# Nanobody mutants against a DUF5615 domain-containing protein from Microcystis

Target sequence: MTQTEEPDTEIFQVAKAQRAILMTKDSDFVDLVERLGSPPQIIWLTCGNTSNARLREILSETLPRALELLAAGETLVEISGD

Starting nanobody, numbered sequentially: QVQLVESGGGLVQAGGSLRLSCAASGFTIRTHRNYWYRQAPGKEREWVAAIGSFRGTTEYADSVKGRFTISRDNAKNTVYLQMNSLKPEDTAVYYCYVPRIIDYWGQGTQVTVSA

Backbone model:
């Protein structure tokens, strides 16, 4: 087994060192933050297959509240686009 | 759609116990901070207990510490409130609460503690 399947772990560790917020559709980061803890904080996009225009629309509507929740100490905020 | 449904309320004598459940659907409850609130007649809704996302810690209002325990069962997507040594002043409607992009509240379950 090579380490090429673990780029998410490398991204996670860099984000952890920088105390960043990771925005991702990839549930591997949800599993990583569960195991390794925050930081980083996660914005988890579960809105499925969407156009870039639709995604921008969803984020414009939801990101301000998502950032409020993260600032209040949430480890993860899910944006589903519903 | 996202729903929170409380159950397990009822009438119990002082000193007794009840276990409340909050079943979640439409999202995975382990990734979110979860709260129990309660509202007695004529009073404002007040915080009772919280459990953090994932492996987060539990917190309690001073009035319930040592008597109430919040827990989560990820397999059942459900949060619990075990209430022991109940007192008449615990009488209230109990609500499950999850802050997300949209704040979600259950419809509540009545707990009545008789002297």
């Amino acid at each position: 087994m090579t380490q090429t399947e673990e780029p998410d772990t490398e991204i996670f560790q860099v984000a952890k060192a920088q105390r960043a917020i990771l925005m991702t559709k990839d549930s591997d980061f949800v599993d990583l933050v569960e195991r390794l803890g925050s930081p980083p904080q996660i914005i988890w996009l579960t809105c499925g297959n969407t156009s870039n225009a639709r995604l921008r629309e969803i984020l414009s509507e939801t990101l301000p509240r998502a950032l409020e929740l993260l600032a209040a100490g949430e480890t993860l905020v899910e944006i589903s686009g519903d | 759609q996202v729903q929170l449904v409380e159950s397990g309320g009822g009438l119990v004598q002082a000193g007794g116990s009840l276990r409340l459940s909050c079943a979640a659907s439409g999202f995975t409850i382990r990734t979110h901070r979860n709260y129990w609130y309660r509202q007695a007649p004529g009073k404002e809704r007040e915080w009772v207990a919280a459990i953090g996302s994932f492996r987060g810690t539990t917190e309690y209002a001073d009035s319930v510490k040592g008597r109430f325990t919040i827990s989560r069962d990820n397999a059942k997507n459900t949060v619990y409130l075990q209430m022991n040594s109940l007192k008449p002043e615990d009488t209230a409607v109990y609500y499950c609460y999850v802050p997300r992009i949209i704040d979600y509240w259950g419809q509540g379950t009545q707990v009545t503690v008789s002297a």

Every structure and binding outcome here came from computation, and none was measured.

## Serine 53 to isoleucine, arginine 55 to tryptophan

In the nanobody's CDR2, Ser53 grazed target Thr75, and Arg55 grazed target Glu34 and Arg35. Computed binding went down relative to the starting design. The mutant had no reliable pose; possibly the bulkier hydrophobic side chains fitted poorly at this edge.

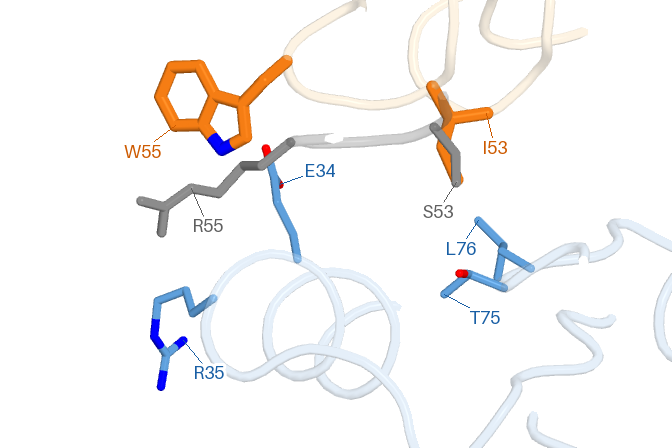
Serine 53 to isoleucine and arginine 55 to tryptophan (old side chains gray, new orange), with target Glu34, Arg35, Thr75 and Leu76 (blue). Each close-up shows one of several predicted models, with close polar atoms joined by dashes; the description keeps to bonds found in a majority of the models.

## Phenylalanine 54 to threonine, isoleucine 101 to leucine

Binder Phe54 in CDR2 covered target Val30, Val33, Glu34, Thr75 and Leu76, while Ile101 in CDR3 lay against target Thr62, Arg65, Ala66, Val77 and Ile79. The pair was predicted to impair binding severely. No dependable placement emerged, perhaps because both hydrophobic contacts were disturbed together.

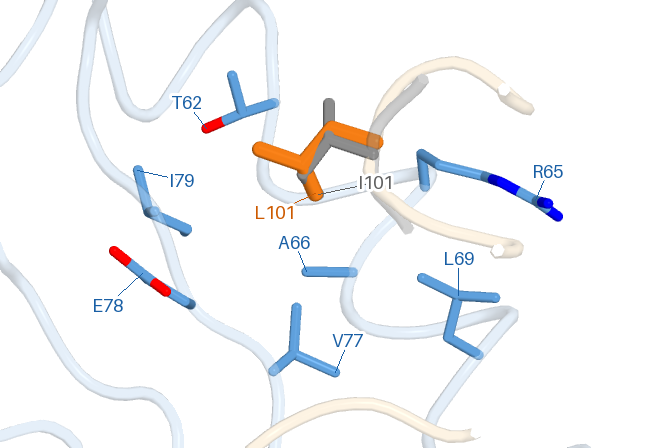
Isoleucine 101 to leucine, with target Thr62, Arg65, Ala66, Val77 and Ile79.

## Phenylalanine 54 to isoleucine, isoleucine 101 to proline

The same two binder residues were changed, each leaving its patch of the target. Computed binding went down sharply, and the pose was uncertain. Proline restricts the backbone and may have distorted CDR3, though its effect was not isolated.

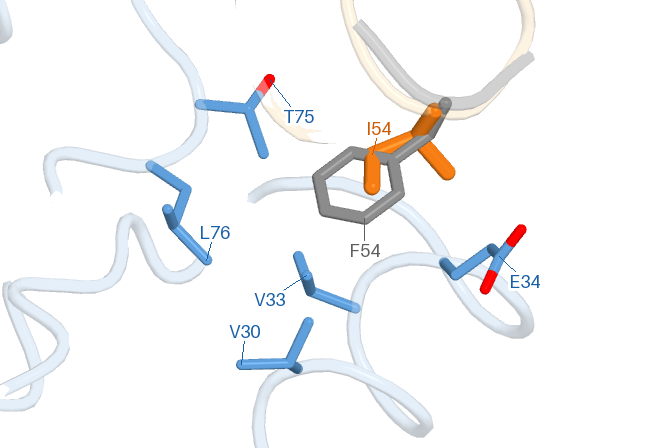
Phenylalanine 54 to isoleucine, overlaid on the earlier pose, with target Val30, Val33, Glu34, Thr75 and Leu76.

## Arginine 33 to lysine, aspartate 103 to glutamine

Binder Arg33 in CDR1 rested against target Glu74, and Asp103 in CDR3 formed a salt bridge with target Arg65. The changes were computed to be highly unfavorable, leaving no trustworthy pose. Neutral glutamine cannot form that bridge, and lysine has less reach than arginine; either could have mattered.

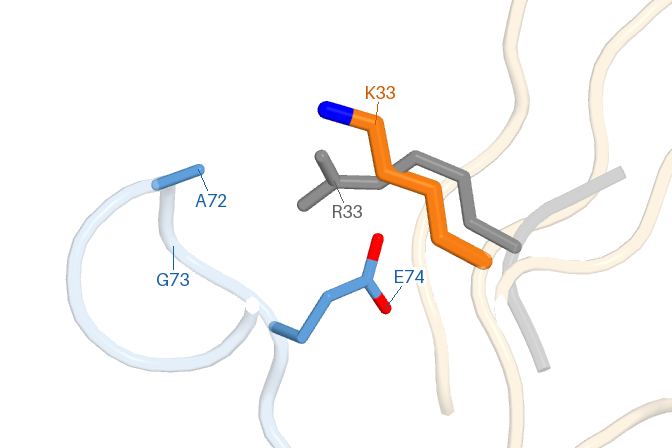
Arginine 33 to lysine, with target Ala72, Gly73 and Glu74.

## Isoleucine 29 to valine, proline 99 to arginine

Binder Ile29 in CDR1 had no persistent target contact, and Pro99 in CDR3 only brushed target Arg65, Leu69 and Glu74. Computed binding went up, making this mutant the current lead.

Val29 stayed off the target, while binder Arg99 and Arg33 both gained salt bridges to target Glu74. This charge pairing probably outweighed the loss of binder Arg100's backbone hydrogen bond to target Arg65 and of Ile101's contact with target Val77, although valine may also have contributed.

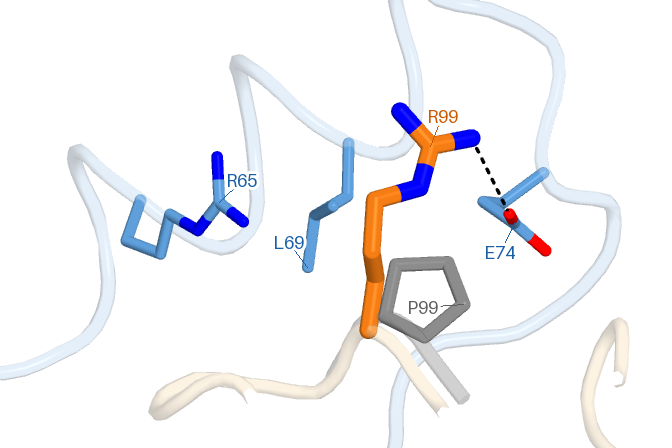
Proline 99 to arginine, with target Arg65, Leu69 and Glu74.

## Arginine 33 to tyrosine, arginine 99 to lysine

Both binder arginines formed salt bridges with target Glu74. Replacing them was predicted to impair binding greatly. The model found no convincing pose, suggesting that tyrosine and a single lysine could not stand in for two guanidinium groups.

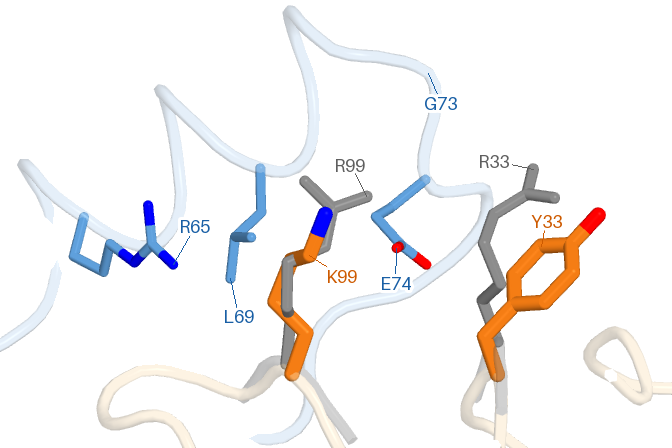
Arginine 33 to tyrosine and arginine 99 to lysine, with target Arg65, Leu69, Gly73 and Glu74.

## Arginine 99 to phenylalanine, isoleucine 101 to valine

Binder Arg99 paired with target Glu74, and Ile101 lay along target Thr62, Arg65 and Ala66. Computed binding went far down, with no reliable placement. Losing a charge and shortening a hydrophobic side chain were both plausible causes.

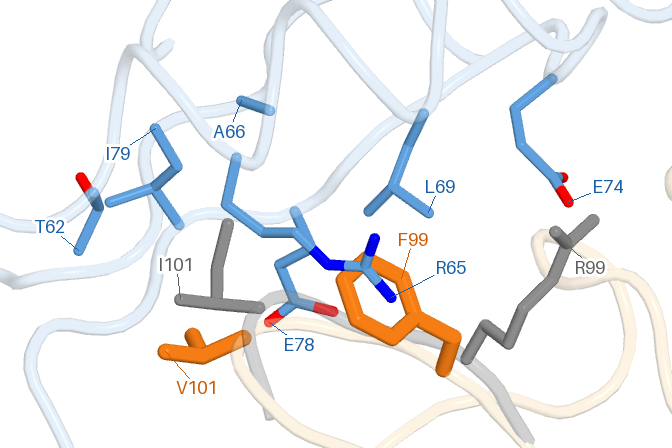
Arginine 99 to phenylalanine and isoleucine 101 to valine, overlaid on the earlier pose, with target Thr62, Arg65, Ala66 and Glu74.

## Arginine 30 to proline, isoleucine 101 to leucine

Binder Arg30 in CDR1 leaned on target Glu34 and formed a salt bridge with it; Ile101 touched the target helix bearing Thr62, Arg65 and Ala66. This mutant was computed to be strongly unfavorable, and its pose was unresolved. Proline removed the charge and may also have bent CDR1.

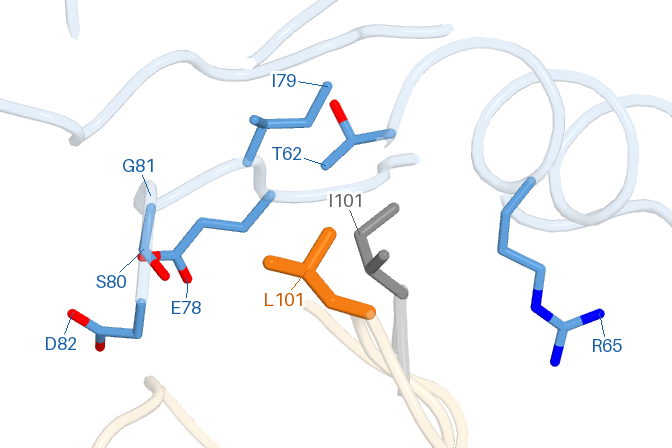
Isoleucine 101 to leucine, overlaid on the earlier pose, with target Thr62, Arg65, Glu78 and Ile79.

## Asparagine 34 to methionine, phenylalanine 54 to leucine

Binder Asn34 in CDR1 made no lasting target contact, whereas Phe54 spanned target Val30, Val33, Glu34, Thr75 and Leu76. The changes were predicted to improve binding, and both entered the current lead.

Met34 stayed off the target, and Leu54 kept only target Glu34 and Leu76. Binder Thr31 now met target Trp44, His32 met target Glu78, and Arg100 regained its backbone hydrogen bond to target Arg65. Binder Arg30 stopped leaning on target Glu34 but kept the salt bridge. CDR1 may have settled more favorably, through either change or both.

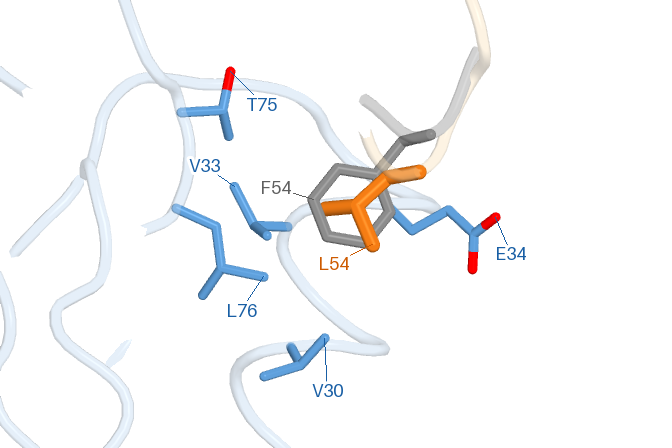
Phenylalanine 54 to leucine, with target Val30, Val33, Glu34, Thr75 and Leu76.

## Arginine 30 to serine, isoleucine 101 to threonine

Binder Arg30 bridged target Asp31 and Glu34, while Ile101 sat against target Thr62, Arg65 and Ala66. Computed binding went down steeply. The nanobody adopted another pose, with Ser30 disengaged and Thr101 against target Val30 and Asp31, hydrogen bonding to target Glu34. The smaller polar residues apparently could not hold the original orientation.

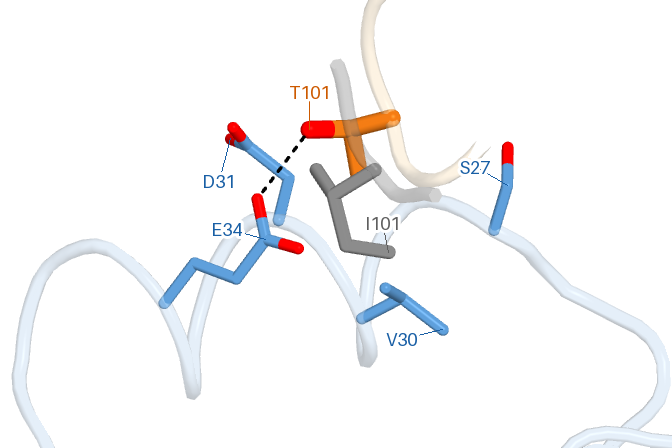
Isoleucine 101 to threonine, with the old binder overlaid on the new pose, beside target Ser27, Val30, Asp31 and Glu34.

## Leucine 54 to phenylalanine, arginine 100 to threonine

Binder Leu54 touched target Glu34 and Leu76; Arg100 in CDR3 made a salt bridge to target Glu78 and a backbone hydrogen bond to target Arg65. The combination was computed to be very unfavorable. Phe54 recovered its broader contacts, and Thr100 kept the hydrogen bond, leaving the missing salt bridge as the likeliest cause.

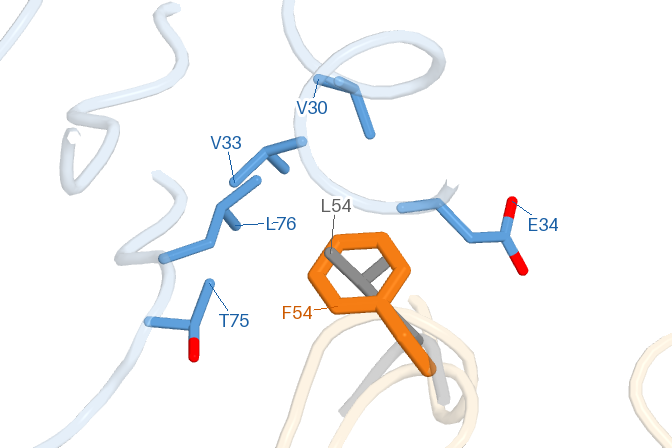
Leucine 54 to phenylalanine, with target Val30, Val33, Glu34, Thr75 and Leu76.

## Threonine 28 to serine, glycine 52 to alanine

Neither binder Thr28 in CDR1 nor Gly52 in CDR2 consistently touched the target. Computed binding went up, and the current lead took on both changes. The new residues also stayed off the target, so contacts did not explain the gain. Alanine might have stiffened CDR2.

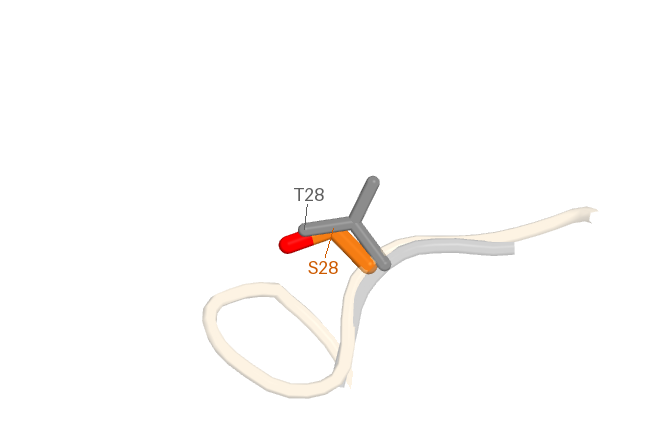
Threonine 28 to serine, with no target residue close enough to draw.

## Arginine 30 to tyrosine, tyrosine 35 to histidine

Binder Arg30 paired with target Asp31 and Glu34, and Tyr35 in CDR1 skimmed target Glu74. The changes were predicted to impair binding substantially. In a different pose, Tyr30 lay against target Arg65 and Leu69, hydrogen bonding to the former, while His35 made no stable contact. Losing the positive charge probably released CDR1 from the acidic pair.

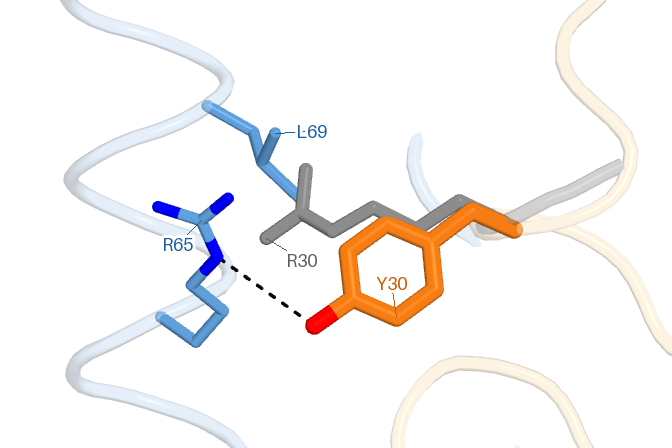
Arginine 30 to tyrosine, with the old binder overlaid on the new pose, beside target Arg65 and Leu69.

## Serine 53 to arginine, arginine 100 to asparagine

Binder Ser53 lightly touched target Thr75, and Arg100 bridged to target Glu78. Computed binding went down heavily, with no credible pose. Asparagine, like threonine earlier, lacked the charge for that bridge, though crowding at binder position 53 was also possible.

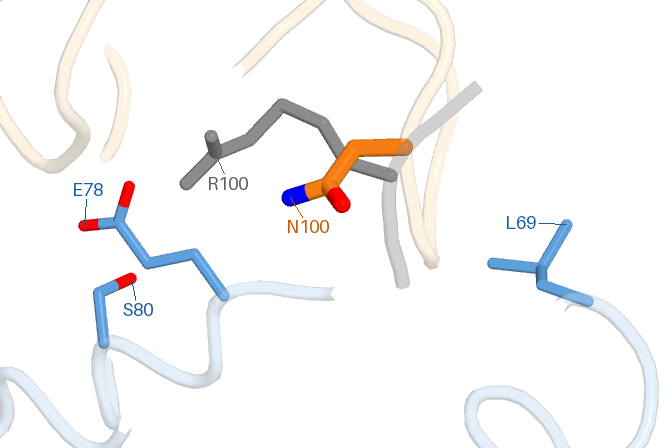
Arginine 100 to asparagine, with target Leu69, Glu78 and Ser80.

## Arginine 33 to histidine, arginine 55 to tyrosine

Binder Arg33 formed a salt bridge with target Glu74, and Arg55 now hydrogen bonded to the backbone of target Glu34 and Arg35. This pair was computed to be markedly unfavorable. His33 touched and hydrogen bonded to target Glu74; Tyr55 rested on target Glu34 and bonded to the backbone of target Val33. These largely neutral replacements seemed poor substitutes on an acidic surface.

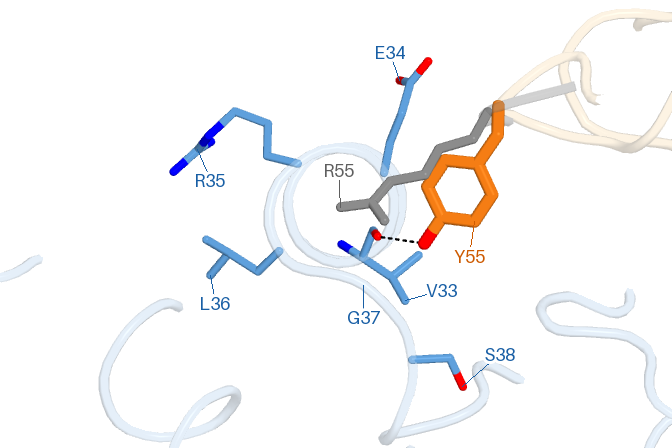
Arginine 55 to tyrosine, with target Val33, Glu34, Arg35 and Leu36.

## Arginine 55 to phenylalanine, isoleucine 101 to leucine

Binder Arg55 bonded to the backbone of target Glu34 and Arg35, and Ile101 contacted target Thr62, Arg65 and Ala66. A large drop in computed binding followed. Leu101 kept those partners, but Phe55 merely grazed target Glu34, and binder Thr31 left target Trp44 and Leu76. Phenylalanine's ring cannot donate hydrogen bonds, which may explain part of the drop.

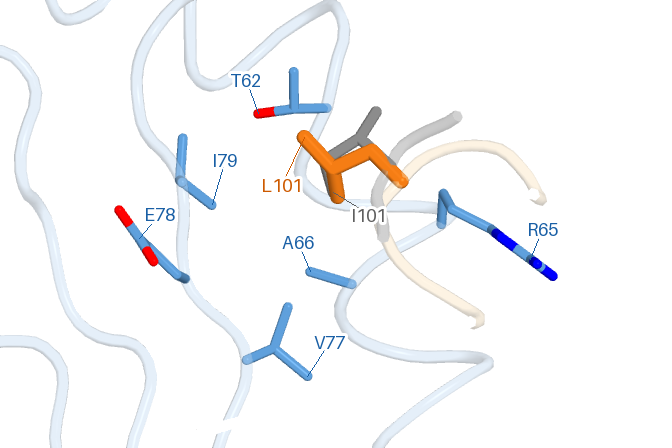
Isoleucine 101 to leucine, with target Thr62, Arg65, Ala66, Val77 and Ile79.

## Arginine 33 to tyrosine, arginine 100 to leucine

These binder arginines paired with target Glu74 and Glu78, respectively. Their replacement was predicted to impair binding severely. No reliable pose remained, probably because neither new side chain could make a salt bridge.

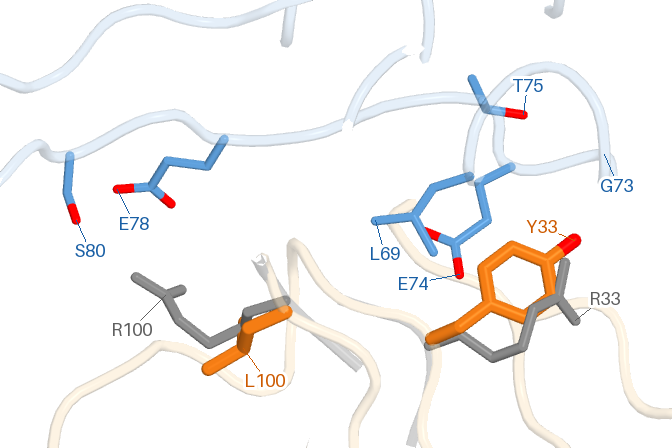
Arginine 33 to tyrosine and arginine 100 to leucine, with target Leu69, Glu74 and Glu78.

## Leucine 54 to phenylalanine, isoleucine 102 to arginine

Binder Leu54 lay against target Glu34 and Leu76, while Ile102 in CDR3 had no regular partner. Computed binding was essentially unchanged, and the current lead was retained.

Phe54 added target Val30, Val33 and Thr75, and Arg102 brushed target Asp82. However, binder Thr31 lost target Trp44 and Leu76, and His32 lost target Glu78, so gains and losses may have cancelled. This result also pointed to threonine 100 as the main problem in the earlier mutant that restored Phe54.

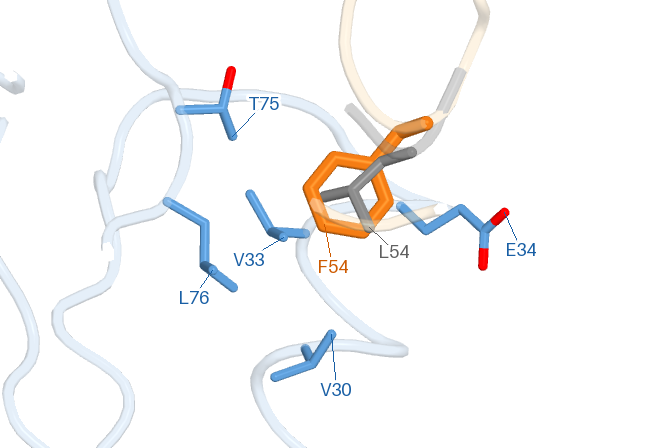
Leucine 54 to phenylalanine, with target Val30, Val33, Glu34, Thr75 and Leu76.

## What the predictions favor

The best design carried threonine 28 to serine, isoleucine 29 to valine, asparagine 34 to methionine, glycine 52 to alanine, phenylalanine 54 to leucine and proline 99 to arginine. Its computed binding was far above that of the start, with a confidently modelled interface.

Final nanobody: QVQLVESGGGLVQAGGSLRLSCAASGFSVRTHRMYWYRQAPGKEREWVAAIASLRGTTEYADSVKGRFTISRDNAKNTVYLQMNSLKPEDTAVYYCYVRRIIDYWGQGTQVTVSA

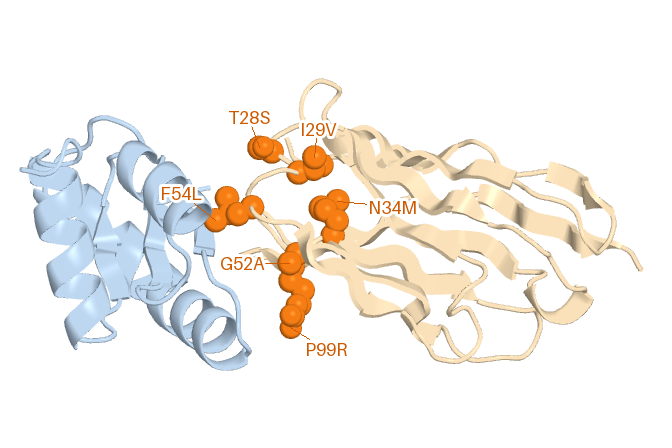
The final complex, with the target pale blue, the binder pale orange and side chains differing from the start as orange spheres.

The predictions favored arginines facing the target's acidic residues: binder Arg30 at target Asp31 and Glu34, binder Arg33 and Arg99 at target Glu74, and binder Arg100 at target Glu78. Binder Arg55 supplied hydrogen bonds to the backbone of target Glu34 and Arg35, and binder Asp103 countered target Arg65.

Close-fitting side chains completed the modelled interface: binder Ile101 on target Thr62, Arg65 and Ala66, Thr31 on target Trp44 and Leu76, and His32 on target Glu78. Binder position 54, beside target Leu76, suited a hydrophobic residue, with leucine and phenylalanine both workable.

Because changes came in pairs, individual effects remained inferences. Still, the predictions argued against enlarging binder Ser53 or replacing Ile101, Asp103 or any of these arginines, since every mutant that did so was computed to bind worse.